The binder, a nanobody, covered a patch of the bacterial ribonuclease P protein component formed by two helices, nearby loops and the C-terminal tail. All structures and effects on binding described here came from computational prediction, not from experiment.

Target sequence: MRRFSFTKADRILKRSDFLRLSKTGKSIHNRYFMISYCPGCYDSNRLGVTVSKRVGNAVTRNRIKRYVREHFRLNKHDLAGNWDINVIARRDAADIDSKETNKWLHNLYRRIETP

Starting binder sequence: DVQLVESGGGLVQAGGSLRLSCAASGFTVSSSTLYWGRQAPGKGREWVSGIYGSSGNTAYASSVKGRFTISRDNAKNTLYLQMNNLKPEDTALYYCAKDDDGDKGVVLISLAPYWGQGTQVTVSS

Folding the sequences together gives this model.
């Protein structure tokens, strides 16, 4: 019933899971975002969001995180597989709006290599 | 030309079973990445299950794992979805989709380059 929810089960929360992605996952990028991804350990897709202080102040970083989470929330059921995905905002994403966020995340998601 | 034709849908009581078929032409199912997706009225498309390339590894959405089984029959060039313990929330148009062969996958099933027309599954309570 809660098709478009975003809960703790949808999140990568443990530091060890982020480290596993960075060390053993695959990475792809465009101008605005990079993603690190691998097949997950769970029966669901999970999202991590990384926005460093180099991208902007707390307001900017939280806005970008909100856009990335909203995109995931609306698209997680369209994903073919059960993936751990960490979305990393690049410096050029500082002024990105919601529409451009959706466009450039979509660009990356279609480039993920299937197992 | 790539074609995908689904069949086997119908009306079934909750707790029942159906087996969907996806007859393929223009390519070989044994070496292809193939998906089942579904779309309920007024809702977006949802990935249900996949079978990946020559390895034949399978994956399932959490909503159907343990109840649905994807398989393929190379001799009949056909993809199947065995659906057991059906629930009213499984009511949807079910379609098969084909990824492009190669290293690049289509992770968003709505962007798959080849689709069938779908077969309707209706689960009554």
């Amino acid at each position: 019933m809660r098709r478009f929810s975003f809960t703790k089960a949808d999140r990568i929360l443990k530091r060890s899971d982020f480290l596993r992605l960075s060390k053993t996952g695959k990475s792809i990028h465009n101008r605005y975002f990079m993603i690190s991804y691998c097949p997950g350990c769970y029966d669901s897709n999970r999202l991590g969001v990384t926005v460093s202080k180099r991208v902007g102040n707390a307001v900017t970083r939280n806005r970008i995180k909100r856009y990335v989470r909203e995109h995931f929330r609306l698209n997680k059921h369209d994903l073919a597989g059960n993936w751990d995905i960490n979305v990393i905002a690049r410096r050029d994403a500082a002024d990105i709006d919601s529409k451009e966020t959706n466009k450039w995340l979509h660009n990356l998601y279609r480039r993920i290599e299937t197992p | 030309d790539v074609q995908l034709v689904e069949s086997g849908g119908g009306l079934v009581q909750a707790g029942g079973s159906l087996r969907l078929s996806c007859a393929a032409s223009g390519f070989t199912v044994s070496s292809s990445t193939l998906y089942w997706g579904r779309q309920a009225p007024g809702k977006g498309r949802e990935w249900v299950s996949g079978i990946y390339g020559s390895s034949g590894n399978t994956a399932y959405a959490s909503s159907v794992k343990g109840r649905f089984t994807i398989s393929r029959d190379n001799a009949k060039n056909t993809l199947y979805l065995q659906m057991n313990n059906l629930k009213p929330e499984d009511t949807a148009l079910y379609y098969c989709a084909k990824d492009d062969d190669g290293d690049k996958g289509v992770v968003l099933i709505s962007l798959a380059p080849y689709w069938g027309q779908g077969t309707q599954v209706t689960v009554s309570s």

Residues are numbered sequentially along each chain, not by an antibody scheme. Initially, binder CDR3 residues 107–110 lay along target Asp78–Ala80. In the binder's framework, Trp47 rested on target Leu79–Gly81, while Glu46 and Lys65 formed salt bridges with target Arg3 and Asp43, respectively.

## Variant 1

D103Y and L108R replaced binder Asp103, which grazed target Thr114, and binder Leu108, which nestled among target Asp78, Leu79, His106 and Tyr109. With these substitutions, predicted affinity fell, and the starting design was kept. No reliable binding mode emerged. Arginine's charge may have suited the largely hydrophobic site poorly, although neither change was tested alone.

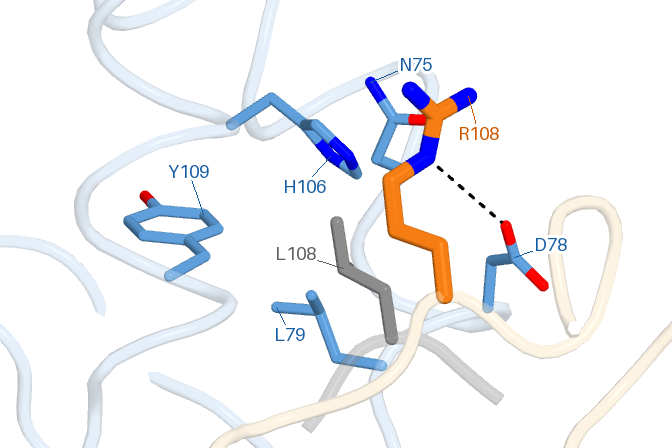
L108R is shown with the old side chain in gray, the new one in orange, and target Asp78, Leu79, His106 and Tyr109 in blue. Dashes in these pictures mark polar contacts in a single prediction; some don't hold up in repeat predictions, and the text doesn't count them.

## Variant 2

Y35W, G105T, V107Y and L108G came together. Binder Tyr35 had touched target Ala80, binder Gly105 had skimmed the tail, and binder Val107 and Leu108 had shared target Leu79. Grafting the set onto the starting design loosened its predicted grip. Placement became uncertain, perhaps because larger residues crowded the interface while the leucine's packing was lost.

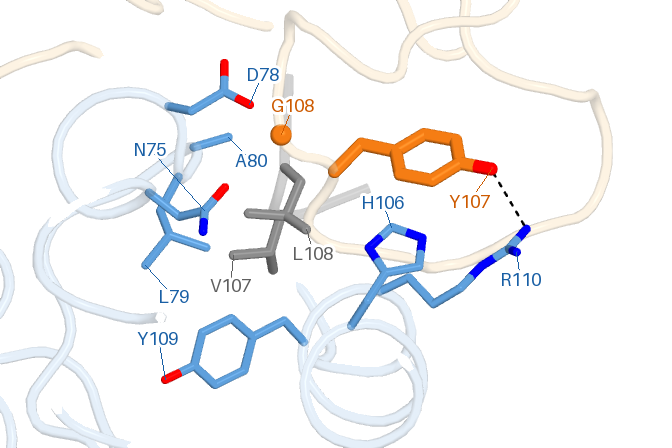
V107Y and L108G are shown near target Leu79, Ala80 and Tyr109.

## Variant 3

D99K and V106G altered CDR3 residues that had only brushed target Thr114 and Ala80, respectively. Computationally, this binder compared favorably with the starting design and became the best design so far. Binder Lys99 packed against target Thr114, and binder Gly106 formed a backbone hydrogen bond with target Arg110, although binder Val107 left target Leu79. Glycine's flexibility may have helped, but the two contributions were not separated.

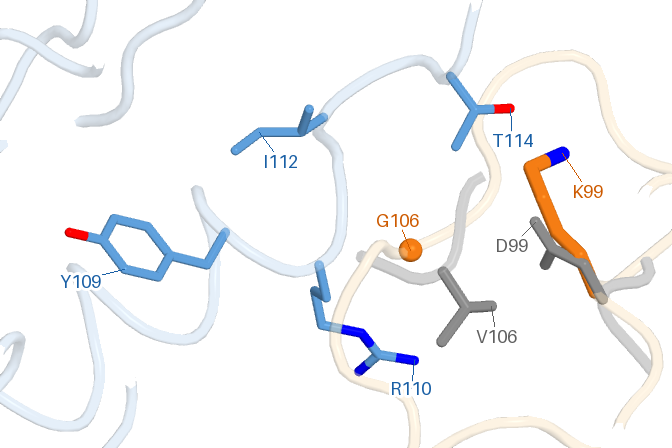
V106G and D99K are shown near target Arg110, Ile112 and Thr114.

## Variant 4

L108F enlarged the CDR3 side chain lying against target Asp78, Leu79, His106 and Tyr109. Through this substitution, predicted affinity rose, and it was carried forward. Binder Phe108 kept those partners and reached target Asn75, while binder Val107 gained packing against target Leu79, Ala80 and Tyr109. The aromatic ring probably filled the site more fully.

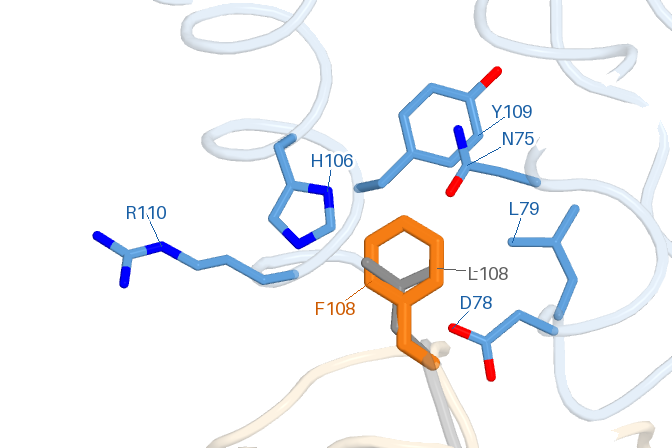
L108F is shown with target Asn75, Leu79, His106 and Tyr109.

## Variant 5

I109Y replaced a CDR3 isoleucine that leaned on target Asp78 and hydrogen-bonded to it through the backbone. Adding it to the best design so far greatly loosened the modelled grip. The binder could not be placed confidently, suggesting that tyrosine was too bulky to preserve that close approach.

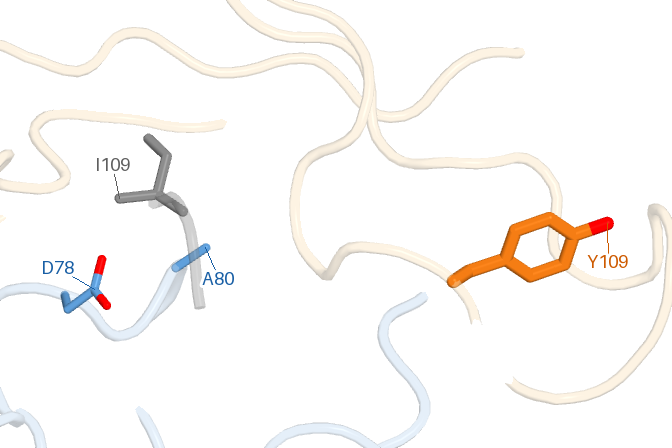
I109Y is overlaid on the earlier pose beside target Asp78 and Ala80.

## Variant 6

S31T changed a CDR1 serine with no persistent target contact. Computationally, the variant bound comparably to the best design so far and was not adopted. Binder Leu111 gained contact with target Arg110, but the new threonine remained unengaged, probably explaining the neutral result.

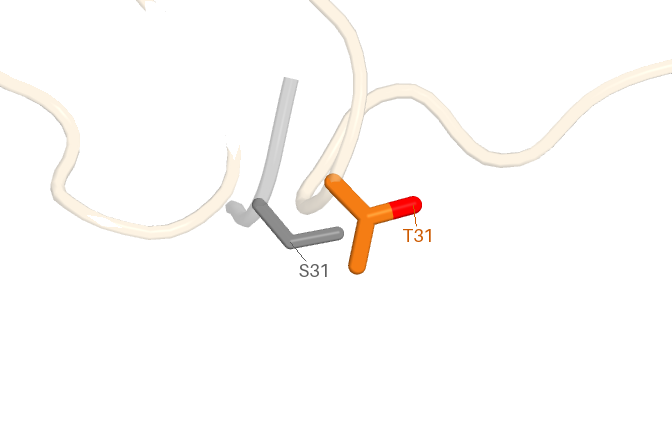
S31T is shown with no target residue close enough to draw.

## Variant 7

S110G removed a CDR3 serine that hydrogen-bonded to target Asp78 through both side chain and backbone. With the binder so modified, predicted affinity fell. The glycine scarcely reached that aspartate, binder Ile109 lost a hydrogen bond to it, and binder Val107 lost packing against target Ala80. The hydroxyl had probably anchored the loop to the carboxylate.

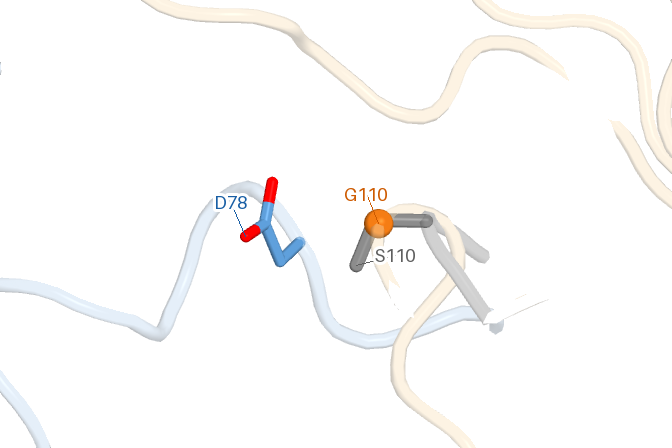
S110G is shown beside target Asp78.

## Variant 8

T33E, Y35R, D103R and G105D put new charges into CDR1 and CDR3. Binder Tyr35 had rested on target Ala80, while the others had grazed target Arg110 or the tail. Grafting them onto the best design so far sharply weakened its predicted hold. No dependable pose was found, possibly because charge fitted poorly beside the alanine, although no single cause was isolated.

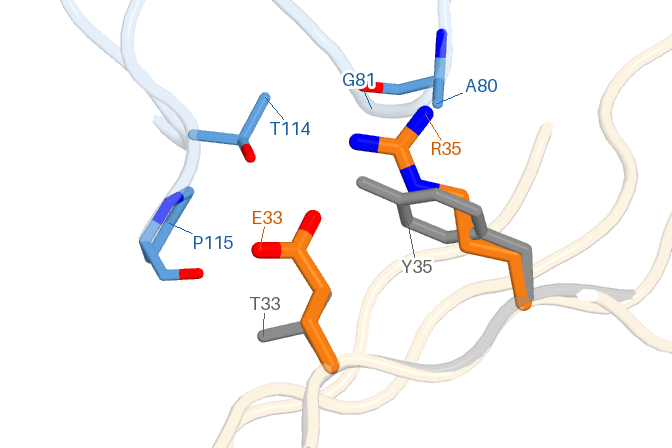
Y35R and T33E are overlaid on the earlier pose near target Ala80 and Pro115.

## Variant 9

G105E and L111I changed CDR3 residues in faint contact with target Arg110 and His106, respectively. Computationally, this binder bound far less well than the best design so far. Its position was unresolved, and such faint contacts did not explain the loss.

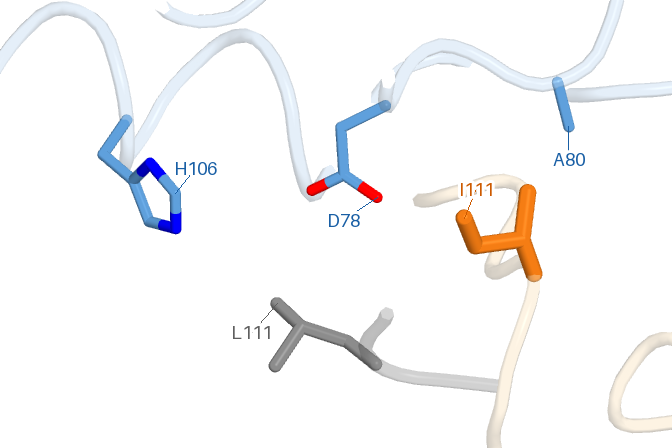
L111I is overlaid on the earlier pose near target Asp78, Ala80 and His106.

## Variant 10

Y52N, D103K, G106R and F108P were combined. Binder Tyr52 had touched target Pro115, binder Asp103 had skimmed the tail, binder Gly106 had bonded to target Arg110, and binder Phe108 had lain between the target helices. Through these changes, expected affinity dropped steeply. No trustworthy complex resulted. Proline may have distorted CDR3 while removing the ring's packing.

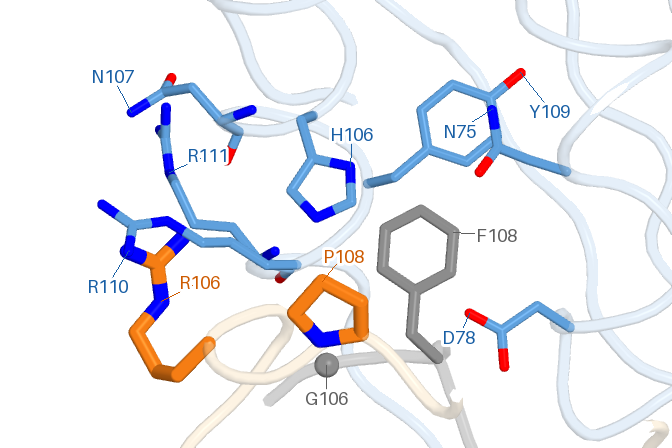
F108P and G106R are overlaid on the earlier pose near target His106, Tyr109 and Arg110.

## Variant 11

K99H, D103Y, F108L and I109K altered CDR3. The first two positions had bordered target Thr114, the phenylalanine had spanned the target helices, and the isoleucine had held target Asp78. Introducing them greatly loosened the predicted grip of the best design so far. The pose was uncertain. As with I109Y, losing the isoleucine was a plausible contributor.

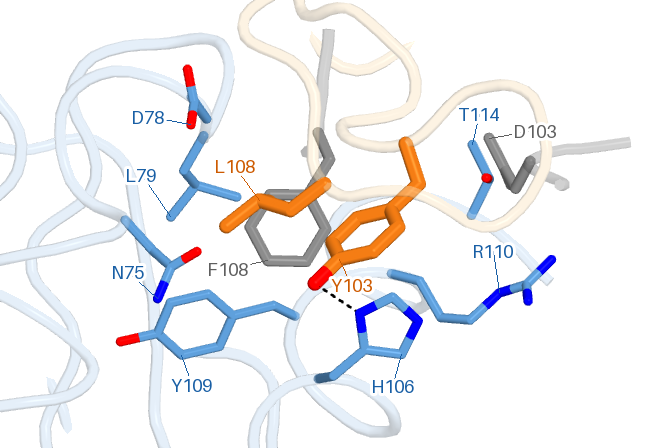
F108L and D103Y are shown with target Leu79, Tyr109 and Thr114.

## Variant 12

S55G and N57T, at CDR2 positions without lasting contacts, accompanied V107G and F108L. Binder Val107 had packed against target Leu79, Ala80, Trp83, Tyr109 and Ile112, with binder Phe108 alongside between the helices. Computationally, the variant bound far more favorably than the best design so far and replaced it.

Binder Gly107 kept the backbone hydrogen bond to target Ala80 and added one to target Ile112, while binder Leu108 contacted target Arg110 in place of Asn75. Binder Arg45 and Ser62 gained hydrogen bonds to target Arg3 and Asp43, respectively, whereas the contacts gained in variant 3 disappeared. Removing the valine may have let the loop settle closer to the tail, though no substitution could be credited alone.

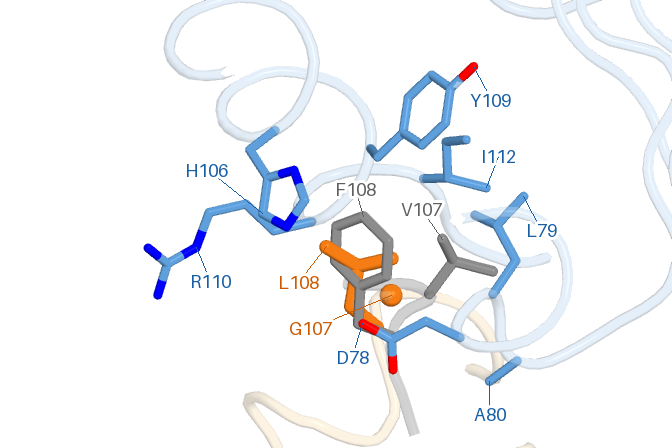
V107G and F108L are shown with target Ala80, Tyr109, Arg110 and Ile112.

## Variant 13

K104R and G106M followed in CDR3. Binder Lys104 had packed against target Glu113 and bonded to the backbone of target Pro115, while the glycine had made only glancing contacts. With this pair, predicted affinity fell sharply. The arginine kept the packing but lost the bond. The methionine gained a backbone bond to target Ile112, and CDR1 gained bonds to the tail, but binder Gly105 lost its bonds to target Thr114. The new contacts apparently failed to compensate.

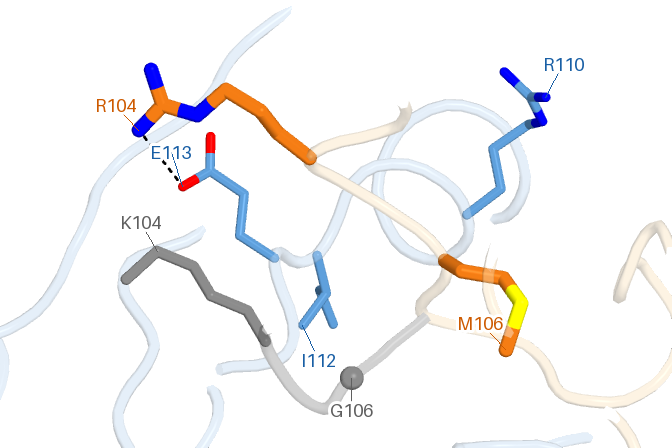
K104R and G106M are shown near target Arg110, Ile112 and Glu113, with the old binder overlaid on the new pose.

## Variant 14

Y52L replaced the CDR2 tyrosine resting on target Thr114. Grafting it onto the best design so far left the predicted grip essentially unchanged, and it was not retained. Leucine made the same contact, suggesting that neither ring nor hydroxyl was needed.

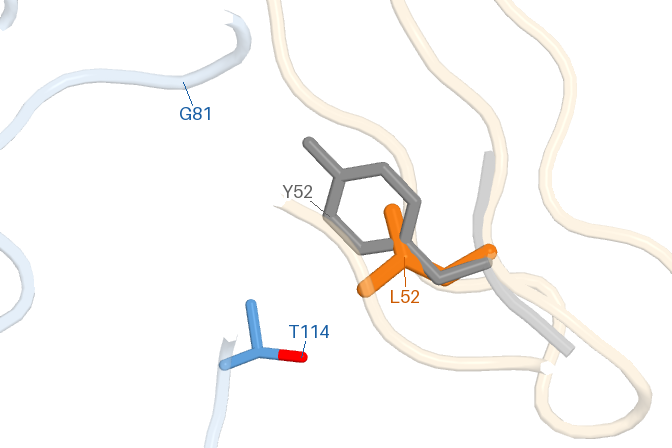
Y52L is shown beside target Gly81 and Thr114.

## Variant 15

K104N and G105F replaced the CDR3 lysine engaging target Glu113 and Pro115 and the glycine bonded to target Thr114. Computationally, this binder compared very unfavorably with the best design so far. Those tail contacts vanished, leaving the phenylalanine against target Arg110 and the asparagine just grazing it. A shorter side chain followed by a bulky ring probably displaced the loop.

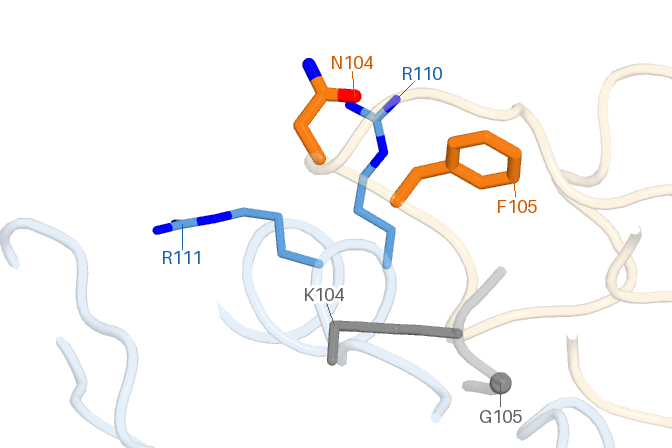
G105F and K104N are shown near target Arg110 and Arg111, with the old binder overlaid on the new pose.

## Variant 16

Y52N, G105Y, G107R and S110I came together. Binder Tyr52 and Gly105 had engaged target Thr114, binder Gly107 had bonded to target Ala80 and Ile112, and binder Ser110 to target Asp78. Through these substitutions, predicted affinity declined steeply. No credible pose remained, perhaps because added bulk and a missing serine hydroxyl disrupted CDR3's hydrogen bonds.

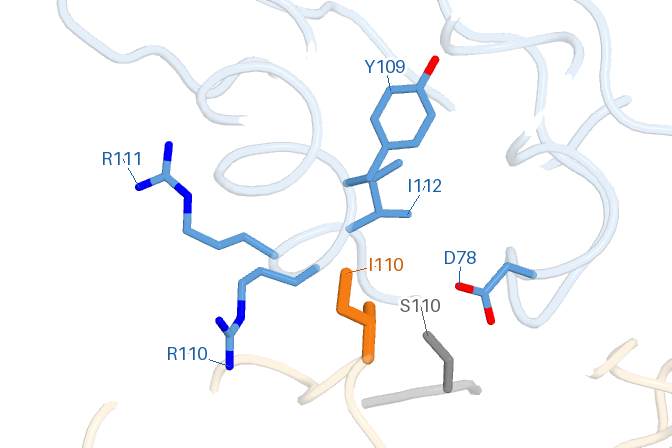
S110I is overlaid on the earlier pose near target Asp78, Tyr109 and Arg110.

## Final design and target preferences

Variant 12 was the best overall and was predicted to bind far better than the start. It carried S55G, N57T, D99K, V106G and V107G, with leucine restored at position 108.

Final binder sequence: DVQLVESGGGLVQAGGSLRLSCAASGFTVSSSTLYWGRQAPGKGREWVSGIYGSGGTTAYASSVKGRFTISRDNAKNTLYLQMNNLKPEDTALYYCAKKDDGDKGGGLISLAPYWGQGTQVTVSS

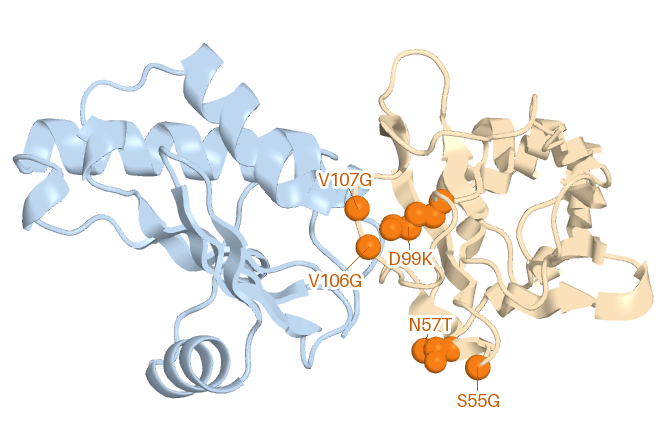
The final complex is shown with the target in pale blue, the binder in pale orange and side chains differing from the start as orange spheres.

The predictions favored a CDR3 whose backbone could closely approach the target, with glycines at 105–107 and binder Lys104 reaching the tail. They also favored leucine or phenylalanine at binder position 108, against target Leu79, His106 and Tyr109, and binder Ile109 and the hydroxyl-bearing Ser110 at target Asp78. Binder Glu46, Trp47 and Lys65 supplied framework contacts but were never varied, while position 52 accepted tyrosine or leucine.

Single substitutions argued against tyrosine at binder position 109 and glycine at 110. Larger residues at 105–107, and arginine, glycine or proline at 108, were also disfavored in the predictions, though only in combination with other changes.